Minibinder substitutions against phosphinothricin acetyltransferase

The target is phosphinothricin acetyltransferase from Pseudomonadota.

Target sequence: MQWTYRLARSGDLPQIVEIYNQAVNTLESTCDTEHVTETLREAWFENHLASTRRPLWVAESAVLGFSGLAGYLSFSHFMNERPGYFITSDMALYLHRDAQCKGLGTFLLSNAIKAAPDLGIETLVTTIFSSNTASVQLFKKQGFEQWGYMPRVARLCGKQRDLIMVGRRVVSD

Starting binder: GINGLGIVEKGNIITLNFYYPASEEEDDDNREYDSVTIKVEVEDASKISDEELKKIIEEEEKIAEAIIKLLQ

Modelled complex:
Amino acid sequence: MQWTYRLARSGDLPQIVEIYNQAVNTLESTCDTEHVTETLREAWFENHLASTRRPLWVAESAVLGFSGLAGYLSFSHFMNERPGYFITSDMALYLHRDAQCKGLGTFLLSNAIKAAPDLGIETLVTTIFSSNTASVQLFKKQGFEQWGYMPRVARLCGKQRDLIMVGRRVVSD
Amino acid sequence: GINGLGIVEKGNIITLNFYYPASEEEDDDNREYDSVTIKVEVEDASKISDEELKKIIEEEEKIAEAIIKLLQ
């Protein structure tokens, strides 16, 4: 197997935080400008471990000789767990820098799309900085469409960023 | 052939999603995938060791490969 995903387990948090902080360093894929700690992420992590409807997936590869986690994908509640939105999931996808451009993003996202209906999800959404062209293209290739554009809603190290919301249905209408 | 695997343990079920290329596209970022899903009933999925899981995956992969050949 080139890539394998599984549910996150207790003990995965240090590597998940490391991967996230690599994304923070890029200033391209998250609004955070400072590293997070394991303590800061502990409640978020434990909520995902306990959730059957909003899981956290981690990716690995023995075949590629990747030691540890190669990336992760999270399903999250859309708009603060309001009941009318339970059929919609926000999502986040982060890849270790050494696992990028090797098909992992396509693997995780395509599988999240296939898995979402069994989680009670009919719609997937996420937000992406418009300047993050790699992420924008990944989601477009997987059938996501731009549903919103929010100009200049973030400032990272003195540069303003526009935010795009993309979404798709994952069930037949 | 099979080149990706998703493993989901829930209660007494282990769900194995075996992914294989659905098209002859060679670009990893443009490749489309199909899957064969196999559900394995166990006593308690949370108690399965990594070694036991590896054995289950190896046996179910043979079944998934046979199914893929029939579909192609």
């Amino acid at each position: 197997m080139q890539w394998t995903y599984r549910l996150a387990r207790s003990g995965d948090l240090p590597q998940i935080v490391e991967i996230y902080n690599q994304a923070v360093n890029t200033l391209e894929s998250t609004c955070d400008t400072e590293h997070v700690t394991e303590t800061l992420r502990e409640a978020w992590f434990e909520n995902h471990l306990a959730s059957t409807r909003r899981p956290l997936w981690v990716a690995e590869s023995a075949v590629l000789g990747f030691s540890g986690l190669a990336g992760y994908l999270s399903f999250s509640h859309f708009m603060n767990e309001r009941p009318g939105y339970f059929i919609t999931s926000d999502m986040a996808l982060y890849l270790h820098r050494d696992a990028q451009c090797k098909g992992l993003g396509t693997f995780l996202l395509s599988n999240a799309i296939k898995a979402a209906p069994d989680l009670g999800i009919e719609t997937l959404v996420t937000t992406i900085f418009s300047s993050n062209t790699a992420s924008v293209q990944l989601f477009k290739k997987q059938g996501f469409e731009q549903w919103g554009y929010m100009p200049r809603v973030a400032r990272l190290c003195g540069k303003q960023r526009d935010l795009i919301m993309v979404g798709r249905r994952v069930v037949s209408d | 052939g099979i080149n990706g695997l998703g493993i989901v343990e829930k209660g007494n079920i282990i769900t194995l999603n075996f992914y294989y290329p659905a098209s002859e596209e060679e670009d990893d970022d443009n490749r489309e995938y199909d899957s064969v899903t196999i559900k394995v009933e166990v006593e308690d999925a949370s108690k399965i060791s990594d070694e036991e899981l590896k054995k289950i995956i190896e046996e179910e992969e043979k079944i998934a490969e046979a199914i893929i050949k029939l579909l192609q």

All structures and binding outcomes here are computed predictions, with no affinity measurements behind them.

Trial 1 compares Y19N with the starting binder, and predicted binding is far better. On the binder's second strand, Tyr19 lies against target Tyr5, Phe107 and Asn111. Asn19 keeps the Phe107 contact and the hydrogen bond to Asn111, while binder Ser35 and Lys39 gain polar contacts with target Lys114 and Asp118. The smaller amide may let the binder's sheet settle closer to this helix. The variant becomes the template, the best design so far, on which further substitutions are made.

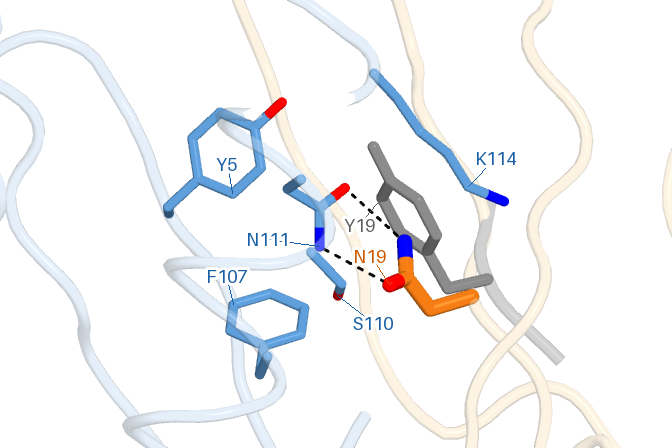
Y19N near target Tyr5, Phe107 and Asn111, with the old side chain gray, the new one orange and target residues blue. In every panel, a dashed line is a polar contact in that particular model; the text follows the consensus of the predictions, so the two can differ.

In trial 2, the G4Y/L5I/I7D/D28T form is predicted to perform far worse than the template, with no reliable bound arrangement. Three substitutions fall on the binder's first strand, where Leu5 and Ile7 pair through their backbones with target Trp3 and Tyr5. Bulk at Gly4 or charge at Ile7 could upset that pairing, but neither is tested alone.

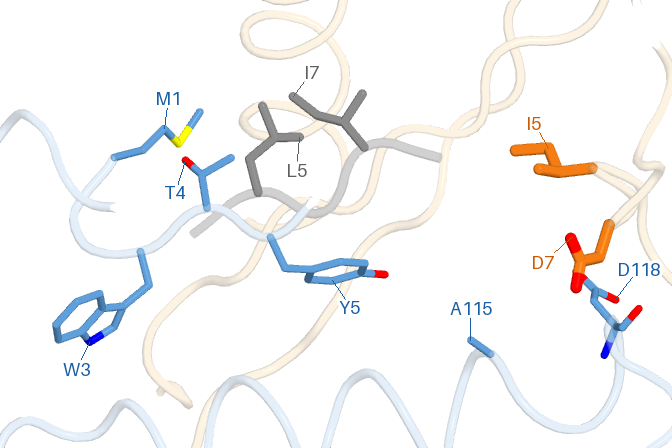
L5I and I7D overlaid on the template's pose, near target Met1, Trp3, Thr4 and Tyr5.

Trial 3 makes N3I/V8I, and modelled binding is enhanced. Binder Val8 touches target Leu7, whereas the longer Ile8 also reaches Tyr5 and Trp57, plausibly covering this hydrophobic patch more fully. At binder position 3, backbone bonding to target Gln2 survives and that to Trp3 goes. The gain belongs to the pair, which is carried forward.

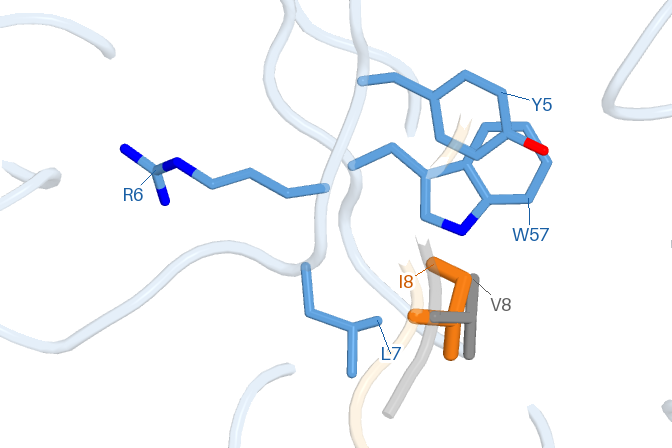
V8I beside target Tyr5, Leu7 and Trp57.

Trial 4 sets I2Q/F18I/D28N/Y33A against the new template, and predicted binding is far worse. The binder shifts, losing the packing of Ile2 and Phe18 on target Met1 and of Asp28 on target Lys102. On the third strand, Ala33 cannot replace the tyrosine ring that covers target Thr106 and Phe107. The combined loss of contact is the likely cause.

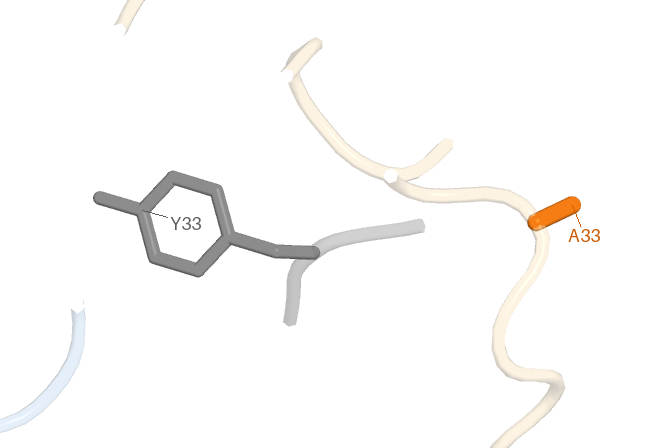
Y33A, with the template overlaid on the variant's pose and no target residue close enough to draw.

The I2V/F18E/N19K/S35V form in trial 5 is expected to bind far less well than the template, and its placement is uncertain. It puts a charge where binder Phe18 meets the greasy target Met1, and a long lysine where binder Asn19 bonds to target Asn111. Either could be costly, though the four changes cannot be separated.

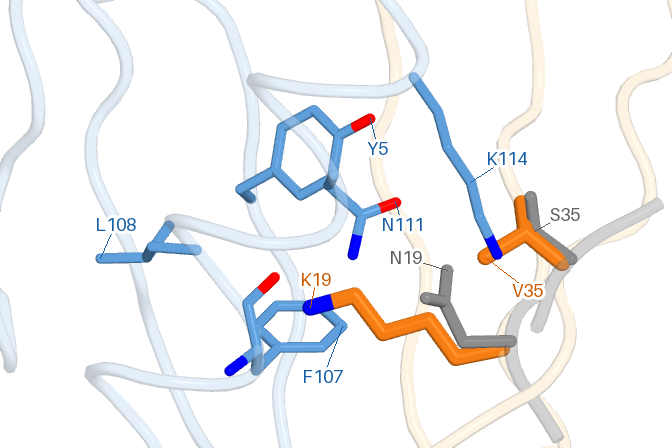
N19K and S35V overlaid on the template's pose, near target Phe107, Asn111 and Lys114.

With D34S in trial 6, predicted binding is preserved. Asp34, on the binder's third strand, forms a salt bridge with target Lys114 that serine cannot make. The bridge seems dispensable, as charge pairs exposed to water often are. The template keeps Asp34.

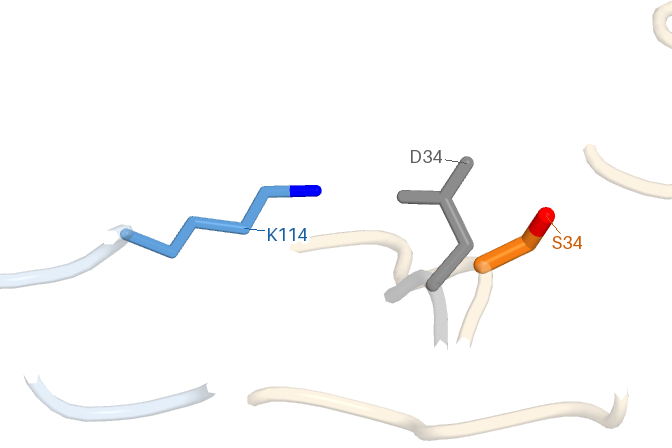
D34S beside target Lys114.

Trial 7 compares K10D with the template, and the two are predicted to be equivalent. Lys10, on the binder's first strand, hydrogen-bonds to the backbone of target Thr52, which the shorter aspartate only grazes. This contact apparently contributes little, and Lys10 stays.

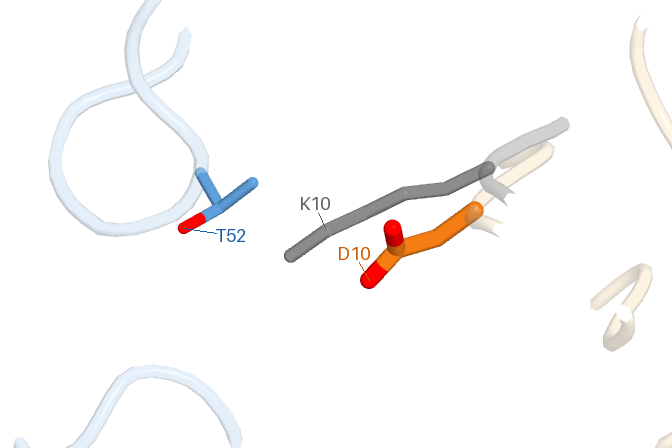
K10D beside target Thr52.

In trial 8, the L5V form is predicted to perform far worse than the template. Binder Val5 retains the backbone bonds to target Trp3 and Tyr5 and the contact with Met1, and even adds one with Thr4. Binder Phe18 does leave target Met1, but it also does so with the harmless D34S. The contacts do not explain so large a drop.

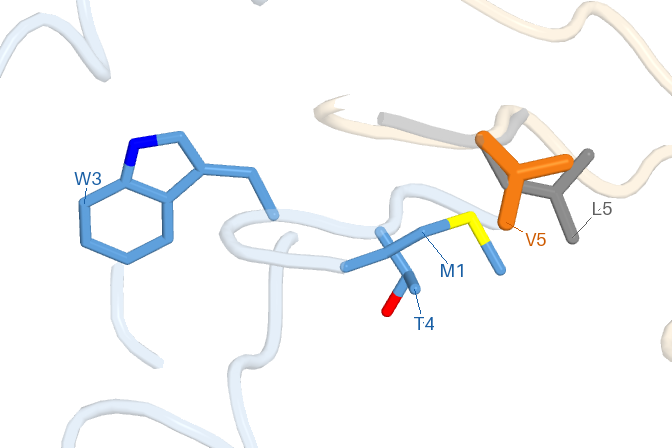
L5V among target Met1, Trp3 and Thr4.

Trial 9 makes I2F/E9I/Y33F/E61Q, and modelled binding is diminished. Target Met1 loses its packing against binder positions 2, 5, 18 and 61. Binder Ile9 cannot keep the glutamate's salt bridge to target Arg9, and Phe33 holds on to target Thr106 but not Phe107 or Lys114. The loss may be spread over several of these sites.

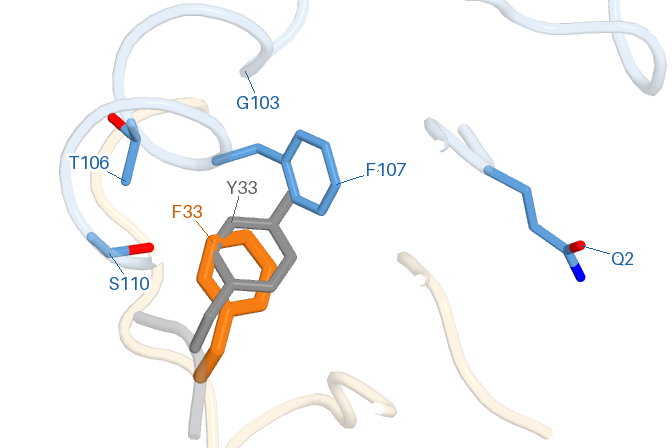
Y33F near target Thr106, Phe107 and Ser110.

Trial 10 tests I8T against the template, and predicted binding is about the same. Binder Thr8 still rests on target Tyr5 and Leu7 but no longer reaches Trp57. That contact therefore looks optional, which cautions against crediting it for the gain in trial 3. Valine, isoleucine and threonine all branch at the beta carbon, a shape that suits a strand. Ile8 is retained.

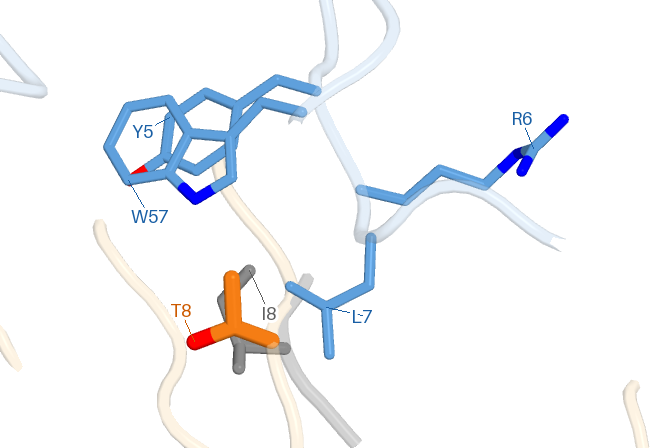
I8T beside target Tyr5, Leu7 and Trp57.

The I3V/N19Y/R31G/E41P form in trial 11 is expected to bind far less well than the template. Restored Tyr19 touches target Phe107 without bonding to Asn111, and binder Asp29 loses its hold on target Cys101 and Gly103. The result agrees with the preference for Asn19 in trial 1, although a proline in the third strand and a flexible glycine in the preceding loop could also disturb the binder's fold.

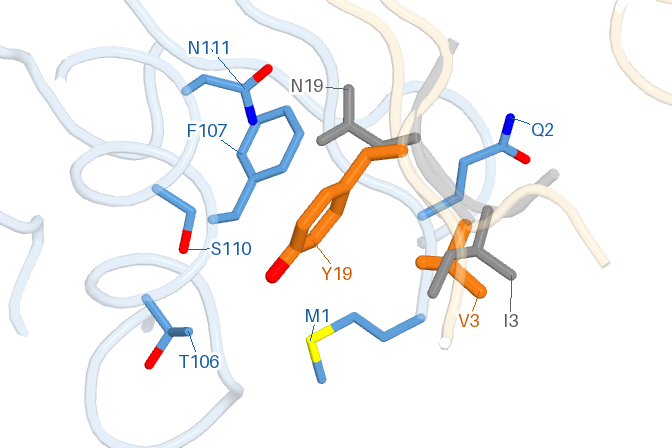
N19Y and I3V near target Met1, Gln2, Phe107 and Asn111.

With S35Y in trial 12, predicted binding is enhanced. Ser35, on the binder's third strand, only brushes target Lys114. Tyr35 lies against that lysine and hydrogen-bonds to the side chain and backbone of target Ser110, which binder Tyr33 now touches too. The ring probably fills space along the helix that serine leaves empty, outweighing a few contacts lost from the second strand. This variant becomes the template.

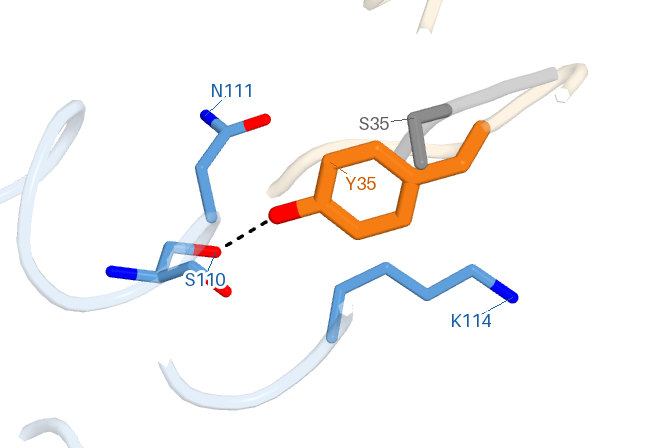
S35Y beside target Ser110, Asn111 and Lys114.

Trial 13 compares I7L/I8K with that template, and predicted binding is far worse. Binder Leu7 keeps the backbone bond to target Tyr5 and adds contact with Arg6, but Lys8 largely abandons the patch formed by target Tyr5, Leu7 and Trp57. Since threonine is tolerated there, a long, charged side chain seems a likelier problem than polarity itself. Both positions also lose beta branching, so the cause remains open.

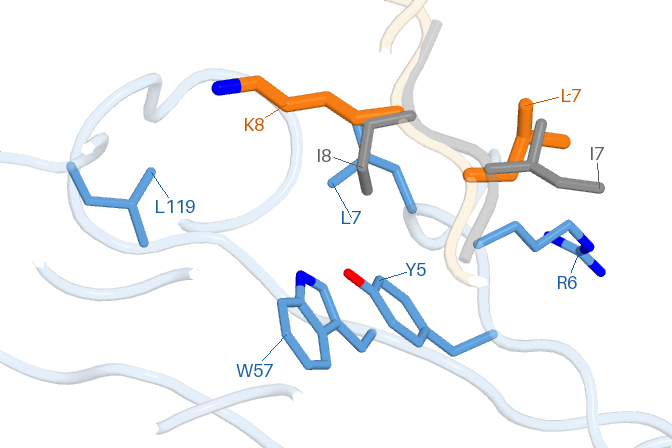
I7L and I8K near target Tyr5, Arg6, Leu7 and Trp57.

In trial 14, the D28A/D29E/Y35F/K39D form is predicted to outperform the template. In the binder's loop, Glu29 keeps the aspartate's hydrogen bonds to target Gly103 and Thr106, adds one to the Lys102 backbone and rests on Cys101. Its extra length may help the carboxylate reach backbone amides near the start of the target helix. Binder Phe35 covers target Ser110, Asn111 and Lys114 without a hydroxyl, suggesting that the ring is what counts there. Ala28 makes only light contact, and Asp39 gives up the salt bridge to target Asp118. All four are carried forward, with none shown to be responsible alone.

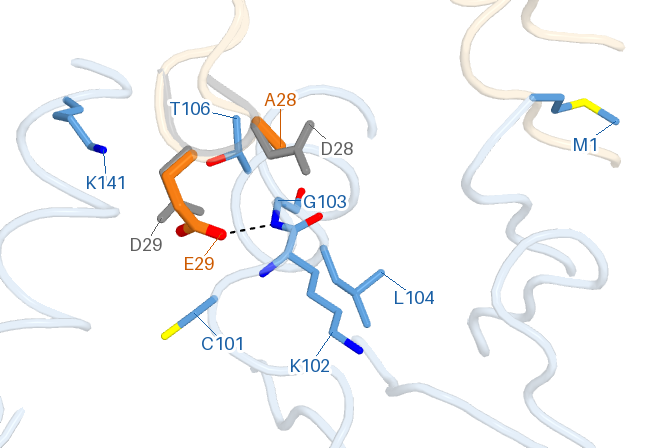
D29E and D28A near target Cys101, Lys102, Gly103 and Thr106.

Trial 15 makes I3L, and modelled binding is preserved. Both residues bond to target Gln2 through the binder's backbone, which plausibly explains why the side chain's shape matters little. The template keeps Ile3.

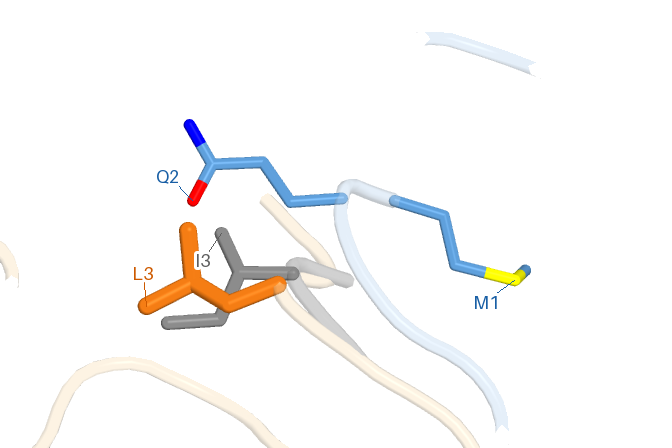
I3L beside target Met1 and Gln2.

Trial 16 sets L5Q/E29T against the template, and predicted binding is worse. Binder Gln5 maintains the strand pairing and hydrogen-bonds to target Thr4, but both it and binder Ile2 come away from target Met1. The short Thr29 loses all of the glutamate's contacts around target Cys101 to Thr106. Either loss could account for the decline.

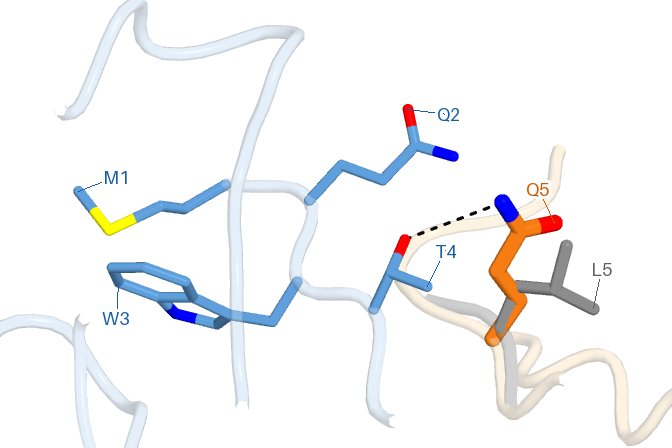
L5Q among target Met1, Trp3 and Thr4.

The G4S/L5M/A28D/R31S form in trial 17 is expected to bind far less well than the template, and no dependable complex emerges. Binder Gly4 sits close to target Met1, Trp3 and Phe107, where even serine might be crowded. However, Leu5 is also replaced, as is Arg31, which hydrogen-bonds to target Gln2 in the template.

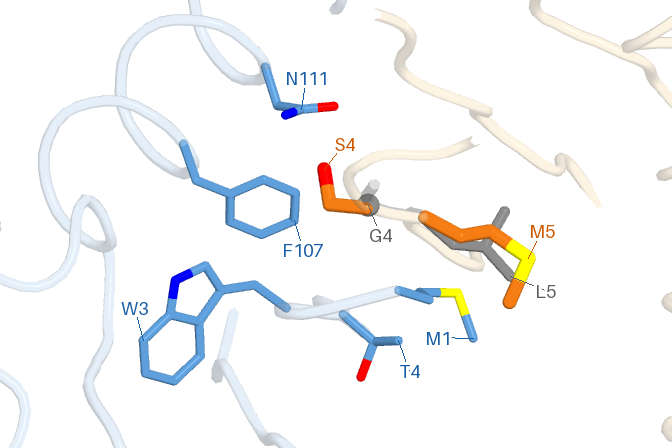
L5M and G4S overlaid on the template's pose, near target Met1, Trp3 and Phe107.

With G4F/G6M/K10V/Y33H in trial 18, predicted binding is greatly diminished and the binder's position is unresolved. Large side chains replace two glycines on the pairing strand, and a smaller, more polar ring replaces binder Tyr33 over target Thr106, Phe107 and Ser110. Crowding along the strand is a plausible cause, though untested on its own.

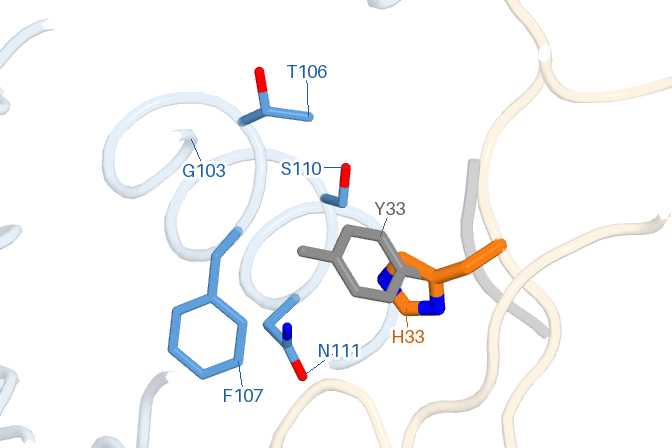
Y33H overlaid on the template's pose, near target Thr106, Phe107 and Ser110.

The best design overall comes from trial 14 and differs from the start by N3I/V8I/Y19N/D28A/D29E/S35F/K39D. It is predicted to bind far better than the starting binder, with a confidently modelled interface.

Final binder: GIIGLGIIEKGNIITLNFNYPASEEEDAENREYDFVTIDVEVEDASKISDEELKKIIEEEEKIAEAIIKLLQ

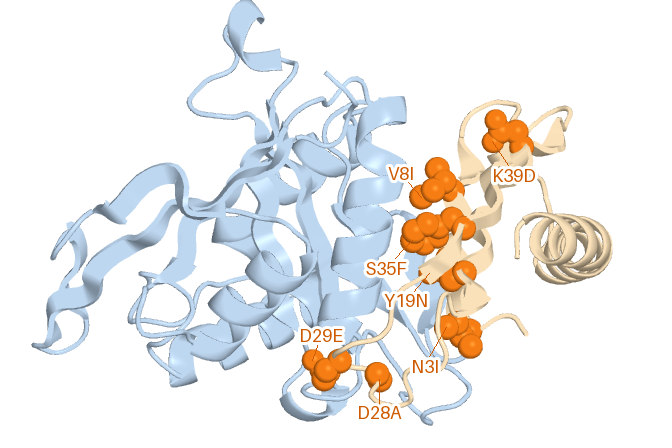
The final complex, with the target pale blue, the binder pale orange and side chains that differ from the start as orange spheres.

The predictions favor a binder whose first strand pairs with the target's N-terminal strand, through backbone bonds from positions 3, 5 and 7 to target Gln2, Trp3 and Tyr5. Leucine is preferred at binder position 5, where valine alone is very costly, and it joins Ile2 in packing on target Met1. Position 8 accepts a compact, beta-branched side chain against target Tyr5 and Leu7. Glycine is the safest choice at position 4, since every variant replacing it loses a reliable pose, though always alongside other substitutions.

On the target helix, the predictions favor a small amide at binder position 19 to bond with Asn111, tyrosine at 33 over Thr106, Phe107 and Ser110, and an aromatic ring at 35 against Lys114. Glutamate at binder position 29 appears well suited to the target backbone at Lys102 and Gly103. The contacts of binder Lys10 and Asp34 seem to matter little. The changes to avoid are tyrosine at 19 and valine at 5 and, on the weaker evidence of combined substitutions, bulk at 4 or 6, charge at 7 or 8, a short side chain at 29 and replacement of Tyr33.